Side-chain edits in a nanobody modelled against a UPAR/Ly6 domain protein

Target, a UPAR/Ly6 domain-containing protein from Oncorhynchus: VFVFCTGFLLFTVDCCGLRCNLCIGNGCRNTVETCRIDHDTCATVIFKYPLPISYFKRCMKMSAYMLLGSNKDIDAYCCTTNQCN

Starting nanobody: QVQLQESGGGLVQAGGSLRLSCAASGGTSSLNYMAWFRQAPGKAREFAAGIKLRTGSTDYEDSVKGRFTISRDNAKNTMYLQMNSLKPEDTAVYYCAAYQPPMDDDGDVIDVDVYWGKGTQVTVSS

Structure prediction before any mutation:
Amino acid sequence: VFVFCTGFLLFTVDCCGLRCNLCIGNGCRNTVETCRIDHDTCATVIFKYPLPISYFKRCMKMSAYMLLGSNKDIDAYCCTTNQCN
Amino acid sequence: QVQLQESGGGLVQAGGSLRLSCAASGGTSSLNYMAWFRQAPGKAREFAAGIKLRTGSTDYEDSVKGRFTISRDNAKNTMYLQMNSLKPEDTAVYYCAAYQPPMDDDGDVIDVDVYWGKGTQVTVSS
Repeated sequence: VFVFCTGFLLFTVDCCGLRCNLCIGNGCRNTVETCRIDHDTCATVIFKYPLPISYFKRCMKMSAYMLLGSNKDIDAYCCTTNQCN
Repeated sequence: QVQLQESGGGLVQAGGSLRLSCAASGGTSSLNYMAWFRQAPGKAREFAAGIKLRTGSTDYEDSVKGRFTISRDNAKNTMYLQMNSLKPEDTAVYYCAAYQPPMDDDGDVIDVDVYWGKGTQVTVSS
């Protein structure tokens, strides 16, 4: 029997990491992605200058979030609960 | 695939200077931005200086502005941090970091490739 995050979560939580909204680009609709073990935050990243994509939401490493946000052309936000972004 | 290697750290007396280097290798032509972060004992890692690789535009944390200068030698794929008028409070591990554009020219799925060096220790004695 495979252990899955849905329906079987009460038995174990080892197969389910942080879940974040996934949304890429203007007008996107949120879907949900389960983060890789090394992605410990849900991020929203907003670009202040014109690009094909002006923002995205997804799982992200905290260290990647910190680096992106240090560029003043980018606003980055993160949170650590399921689908908080 | 991009690897970053810091060098130039060490022990220096207050008022002195050091120049840190960050050599980038392995597929570096797509890097968009590079930065130095530092982590003092018992503190969170914090931004110190950054440089946009396309334009050369720089930015600095307020506490180092006027004392630190970030630059890049494009021919050598090397970023530098010139650190002058060093103070004991500048004691930290200094990390080089870089990322590639979060999105290709076609607007395809973003896979933000970020890279960090292992750090180099700077110790400023009083």

The site comprised a helical face of the target (Ser63, Ala64, Met66, Leu67, Leu68, Ser70), the loop following it (Asn71, Lys72, Asp73) and nearby strand residues, including Ile24, Phe47, Phe56 and Arg58. The nanobody, numbered sequentially rather than by an antibody scheme, met the helix with Tyr33 of CDR1, framework residues Phe37, Arg45, Phe47 and Trp116, and part of CDR3. The long CDR3 also reached the strands, while Lys52 of CDR2 paired with target Asp73.

All structures and outcomes came from computation, and none was measured experimentally. Each candidate was built on, and compared with, the best design up to that point, called the baseline.

1. The Tyr33Val variant's predicted grip on the target was far looser than before. The CDR1 tyrosine had rested against target Leu67 and Asn71 and hydrogen-bonded to Ser70, including its backbone. With valine, the nanobody could not be placed reliably. A short, nonpolar side chain presumably supplied neither the reach nor the polar contacts of tyrosine, and the edit was discarded.

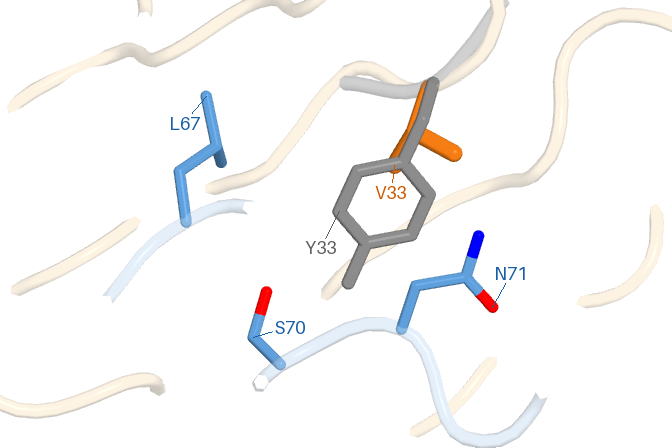
Tyr33Val laid onto the earlier pose, with the old side chain in gray, the new in orange, and target Leu67, Ser70 and Asn71 in blue. Each close-up shows one of several predicted models, with close polar atoms joined by dashes; the description keeps to bonds found in a majority of the models.

2. Asp104Asn rendered the nanobody a more potent binder in the model, and became the baseline. Neither residue made a lasting contact from this CDR3 position. Elsewhere in the loop, Val109 gained contact with target Phe47 and Phe56, while Pro102 left target Phe47. Removing the negative charge may have let the loop settle differently, but no direct contact explained the gain.

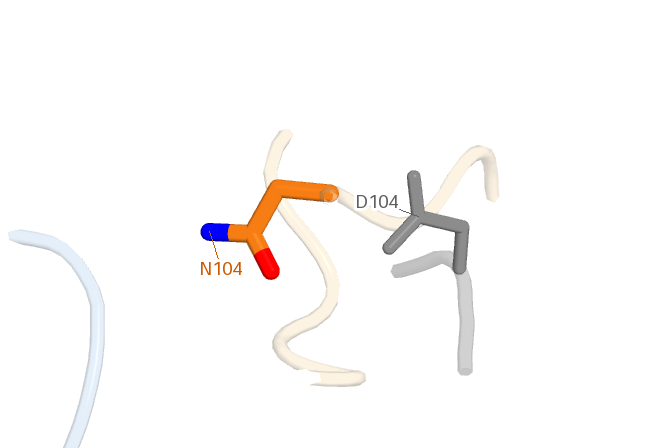
Asp104Asn, with the old binder laid onto the new pose and no target residue near enough to draw.

3. Tyr33Met was predicted to be highly detrimental to binding and was not kept. As with valine, no dependable pose emerged. Methionine is long and hydrophobic enough to reach a leucine, but it is flexible and hydrogen-bonds poorly. Nonpolar bulk alone therefore seemed unable to replace the tyrosine's contacts with target Leu67, Ser70 and Asn71.

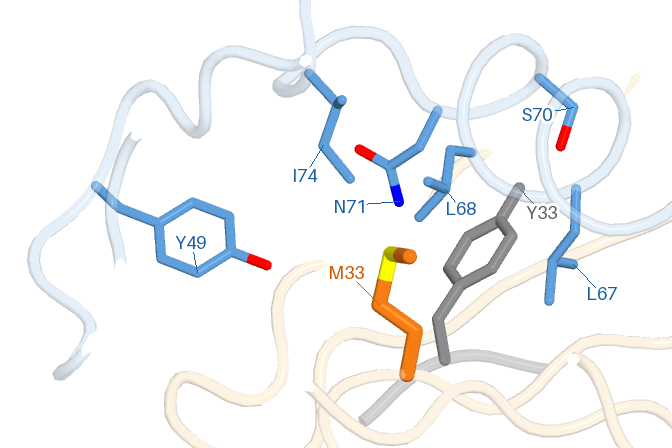
Tyr33Met with target Tyr49, Leu67, Leu68, Ser70, Asn71 and Ile74.

4. For Lys52Tyr/Asp108Leu/Ile110Trp, the computed verdict was a large loss, and the baseline stood. In CDR2, Tyr52 hydrogen-bonded to target Asn71 and the Lys72 backbone but gave up the salt bridge to Asp73. The bridge from nanobody Asp59 to target Lys72 also disappeared. In CDR3, position 108 remained peripheral, while Trp110 extended from target Ile24 onto Phe47 and Phe56. It lacked the backbone hydrogen bond that Ile110 had made to target Arg58, and Val109 lost target Phe47. The new contacts apparently did not repay the lost ones, although no single edit could be blamed.

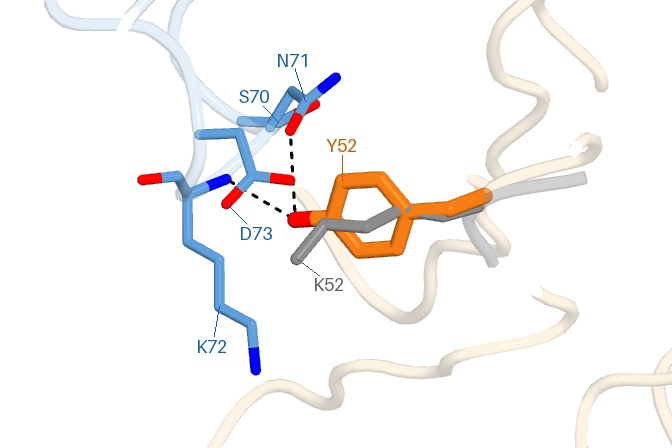
Lys52Tyr with target Ser70, Asn71, Lys72 and Asp73.

5. The model suggested that Asp59Pro/Asp111Glu/Val112Pro greatly hindered recognition of the target, and the set was dropped. Pro59 forfeited the CDR2 salt bridge to target Lys72. In CDR3, Glu111 formed a salt bridge with target Arg58, which the aspartate had only grazed. Pro112 kept target Phe56 and Leu68 but not Phe47, which Pro102 regained. Val109 left target Phe56, and Ile110 lost its hold on target Ile24 and Arg58. Proline restricts the backbone and may have displaced this stretch, but the three effects were not separated.

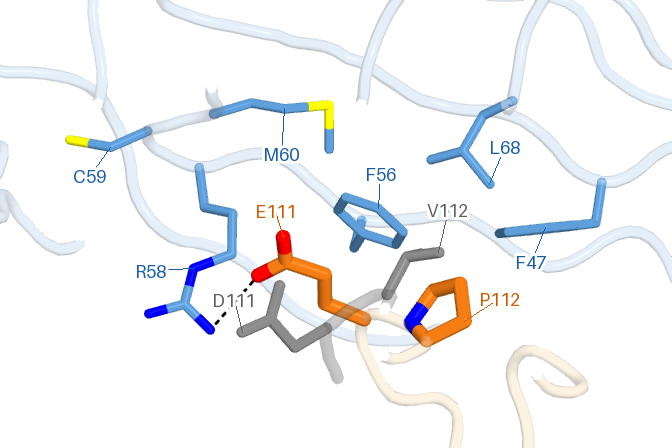
Val112Pro and Asp111Glu with target Phe47, Phe56, Arg58, Cys59, Met60 and Leu68.

6. The Pro102Tyr variant's modelled grip was tighter than before, making it the new baseline. Neither side chain consistently touched the target from this CDR3 position, and the only change noted was that nanobody Val112 left target Phe56. The contacts thus did not account for the gain, though release of the proline's constraint on the loop was one possibility.

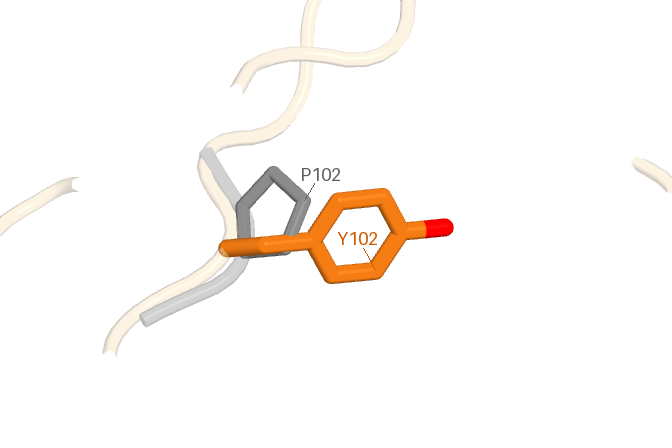
Pro102Tyr, with no target residue near enough to draw.

7. Asp111Ile rendered the nanobody less potent in the prediction and was rejected. In the baseline, this CDR3 aspartate now formed a salt bridge with target Arg58, whereas isoleucine merely brushed the arginine. Nanobody Val112 recovered its contact with target Phe56, evidently without compensating. The position appeared to favor a negative charge opposite the arginine.

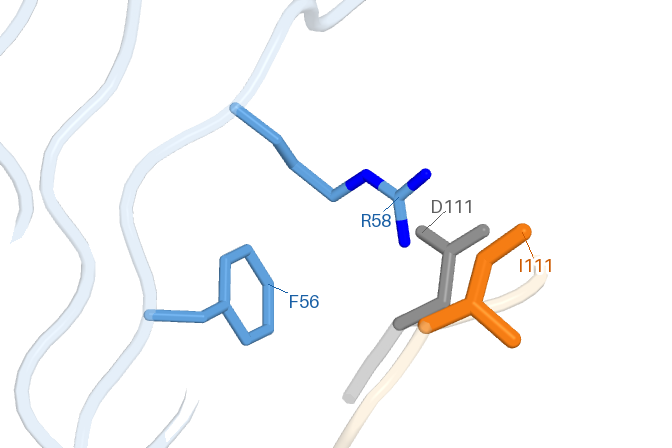
Asp111Ile with target Phe56 and Arg58.

8. Tyr33Arg was expected to be strongly detrimental relative to the baseline, which was retained. Arginine preserved the hydrogen bonds to target Ser70 and the contact with Asn71, but lost Leu67. Nanobody Asp59 also lost its salt bridge to target Lys72, Lys52 no longer lay closely against target Asp73, and Val112 left target Phe47. Hydrogen bonding alone seemed insufficient here, probably because the aromatic ring was also needed to cover the leucine.

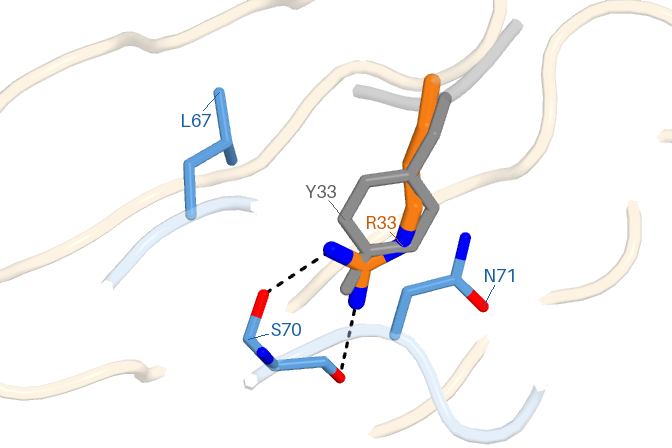
Tyr33Arg with target Leu67, Ser70 and Asn71.

9. For Val109Ile, the computed verdict was neutral, and valine stayed. This CDR3 residue had lain against target Phe47, Ser54 and Phe56, and isoleucine kept the first two. Both side chains are branched and hydrophobic, which plausibly made them interchangeable on this largely aromatic patch.

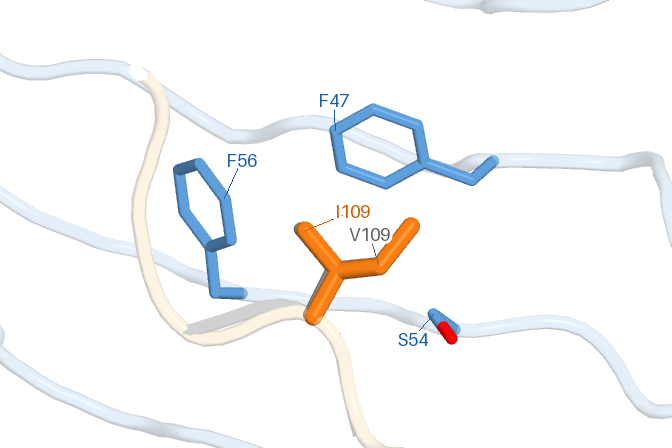
Val109Ile with target Phe47, Ser54 and Phe56.

10. The model suggested that Tyr99Ser/Val109Tyr/Val114His severely impaired recognition, and none of these CDR3 edits was kept. No credible complex was obtained. Tyr99 had covered target Leu67, Leu68 and Ile74 and hydrogen-bonded to Asn71, a span beyond the reach of serine. Larger rings also replaced the valines facing target Phe47, Ser54 and Phe56 (position 109) and Ala64 and Leu67 (position 114). Lost packing, crowding or both could have been responsible.

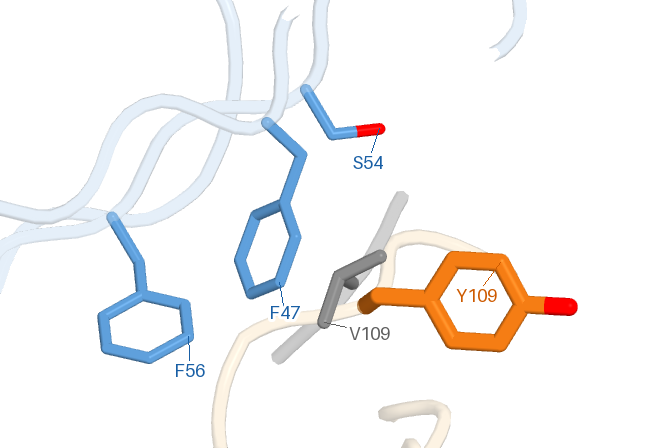
Val109Tyr laid onto the earlier pose, with target Phe47, Ser54 and Phe56.

11. The Met103Arg/Asp108Arg/Val114Ala variant was predicted to grip the target more tightly, and all three CDR3 edits entered the baseline. Position 103 had no persistent contact before or after, and Arg108 only skimmed target Ser54. Ala114 kept target Ala64 but no longer reached Leu67. Elsewhere, Tyr99 gained target Phe47, and Val109 left target Phe56 while forming a backbone hydrogen bond to Ser54. The smaller residue may have allowed closer seating, or the added positive charge may have altered the loop, but no edit could be credited individually.

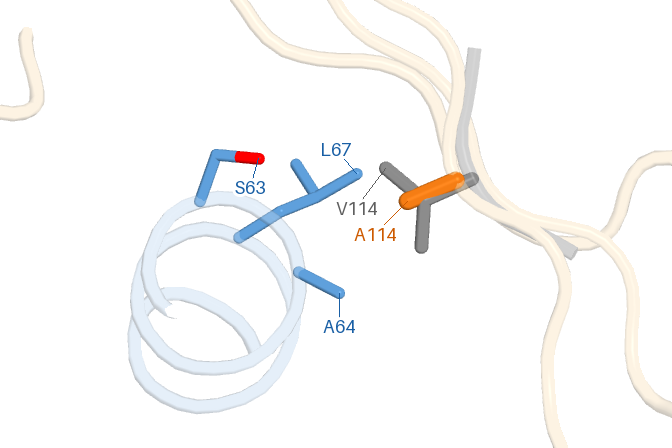
Val114Ala with target Ser63, Ala64 and Leu67.

12. Tyr33Glu lowered the nanobody's predicted potency and was set aside. Glutamate touched and hydrogen-bonded to target Asn71 but lost Leu67 and Ser70. Nanobody Tyr99 lost its own hydrogen bond to Asn71, and Lys52 and Asp59 lost close contact with target Asp73 and Lys72, respectively. The penalty was milder than for the earlier replacements, albeit against a different baseline. It again suggested that tyrosine suited this spot by combining nonpolar packing with hydrogen bonding.

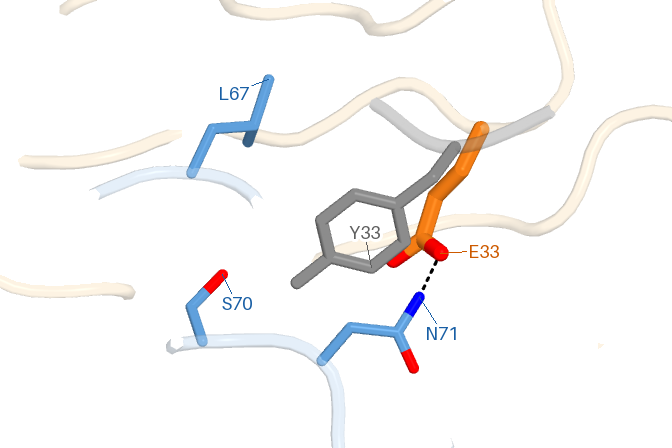
Tyr33Glu with target Leu67, Ser70 and Asn71.

13. Ala97Met was computed to be very detrimental to binding, so alanine remained. At the base of CDR3, its methyl group had sat directly against target Leu67. With methionine, the model found no trustworthy binding arrangement, most likely because the longer side chain occupied space needed by the target helix.

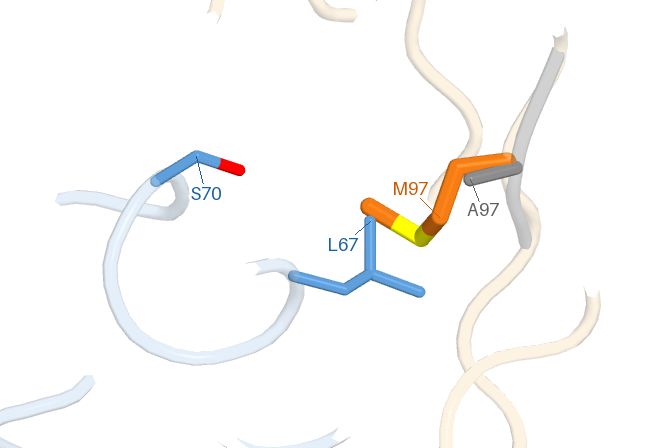
Ala97Met laid onto the earlier pose, with target Leu67 and Ser70.

14. For Tyr99Asp, the predicted verdict was a large loss, leaving the baseline unchanged. The CDR3 tyrosine had contacted target Phe47, Leu67, Leu68 and Ile74 while hydrogen-bonding to Asn71. The variant adopted a different pose, in which Asp99 touched target Met62 instead. A small, charged residue was presumably ill suited to this hydrophobic cluster, consistent with the loss in the candidate containing Ser99.

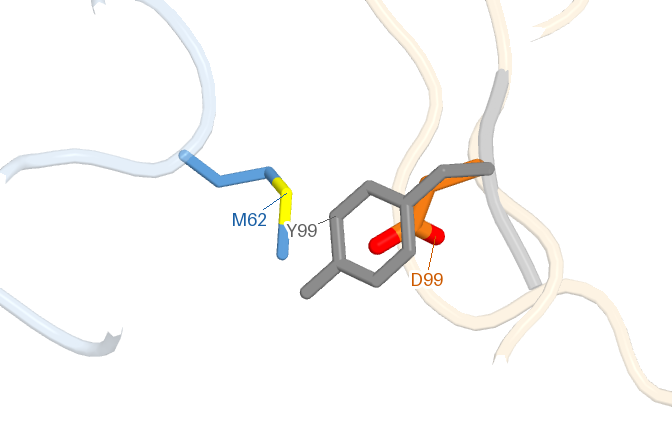
Tyr99Asp with target Met62, the old binder laid onto the new pose.

15. The model suggested that Val109Ile, now made on the later baseline, did not appreciably affect recognition, and it was not adopted. Both residues met target Phe47 and Ser54 and formed the backbone hydrogen bond to Ser54. That bond does not involve the side chain, and the extra carbon found no new partner.

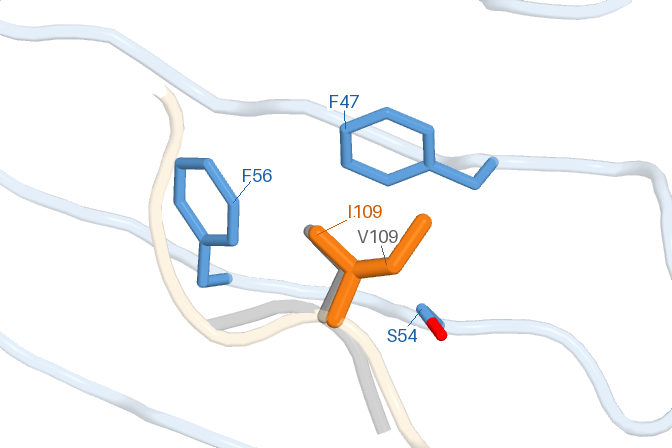
Val109Ile on the later baseline, with target Phe47, Ser54 and Phe56.

16. The Val112Ile variant's predicted grip was about as tight as before, and valine was retained. Either side chain lay against target Phe47 and Leu68 from this CDR3 position. The patch seemed to accommodate a slightly larger aliphatic residue without rewarding it.

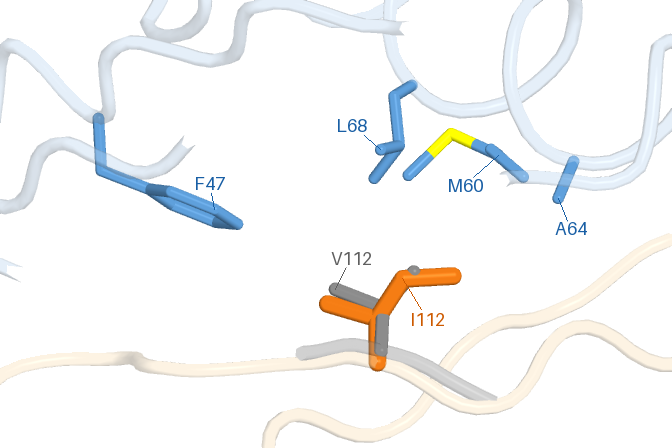
Val112Ile with target Phe47, Met60, Ala64 and Leu68.

The best design was candidate 11, which carried Pro102Tyr/Met103Arg/Asp104Asn/Asp108Arg/Val114Ala. Its interface was modelled with confidence, and it was predicted to bind far better than the starting nanobody.

Final sequence: QVQLQESGGGLVQAGGSLRLSCAASGGTSSLNYMAWFRQAPGKAREFAAGIKLRTGSTDYEDSVKGRFTISRDNAKNTMYLQMNSLKPEDTAVYYCAAYQPYRNDDGRVIDVDAYWGKGTQVTVSS

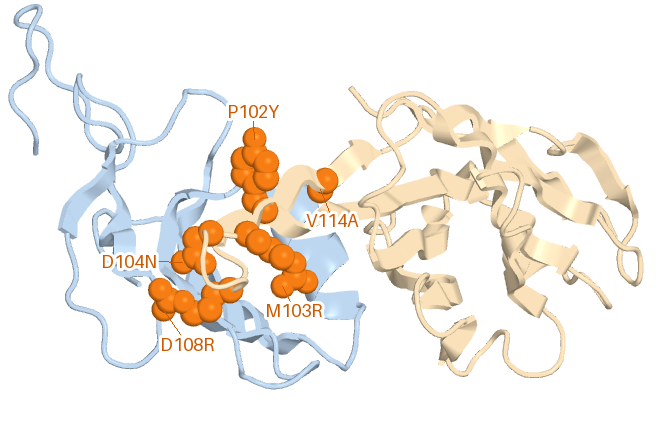
The final complex, with the target in pale blue, the nanobody in pale orange and the side chains differing from the start as orange spheres.

Overall, the predictions favored a binder that closely enclosed target Leu67 and hydrogen-bonded to Ser70 and Asn71. Nanobody positions 33 and 99 were best served by tyrosine, which could both pack and hydrogen-bond, and position 97 by a small residue. Alanine was accommodated at 114, and the unedited framework residues Phe37, Arg45, Phe47 and Trp116 completed the contact with the helix. Valine or isoleucine suited positions 109 and 112 beside target Phe47, with the backbone at 109 and 110 bonding to target Ser54 and Arg58.

Around this core, the favored design paired nanobody Asp111, Lys52 and Asp59 with target Arg58, Asp73 and Lys72, respectively, although only the first pair was tested alone. The predictions argued against replacing either core tyrosine, adding bulk at 97 or putting a hydrophobic residue at 111, and less directly against prolines at 59 and 112. All retained edits lay in CDR3, mostly at positions with little target contact, and together they made the loop more positive. Their predicted benefit was probably indirect, and it came with the central anchors left in place.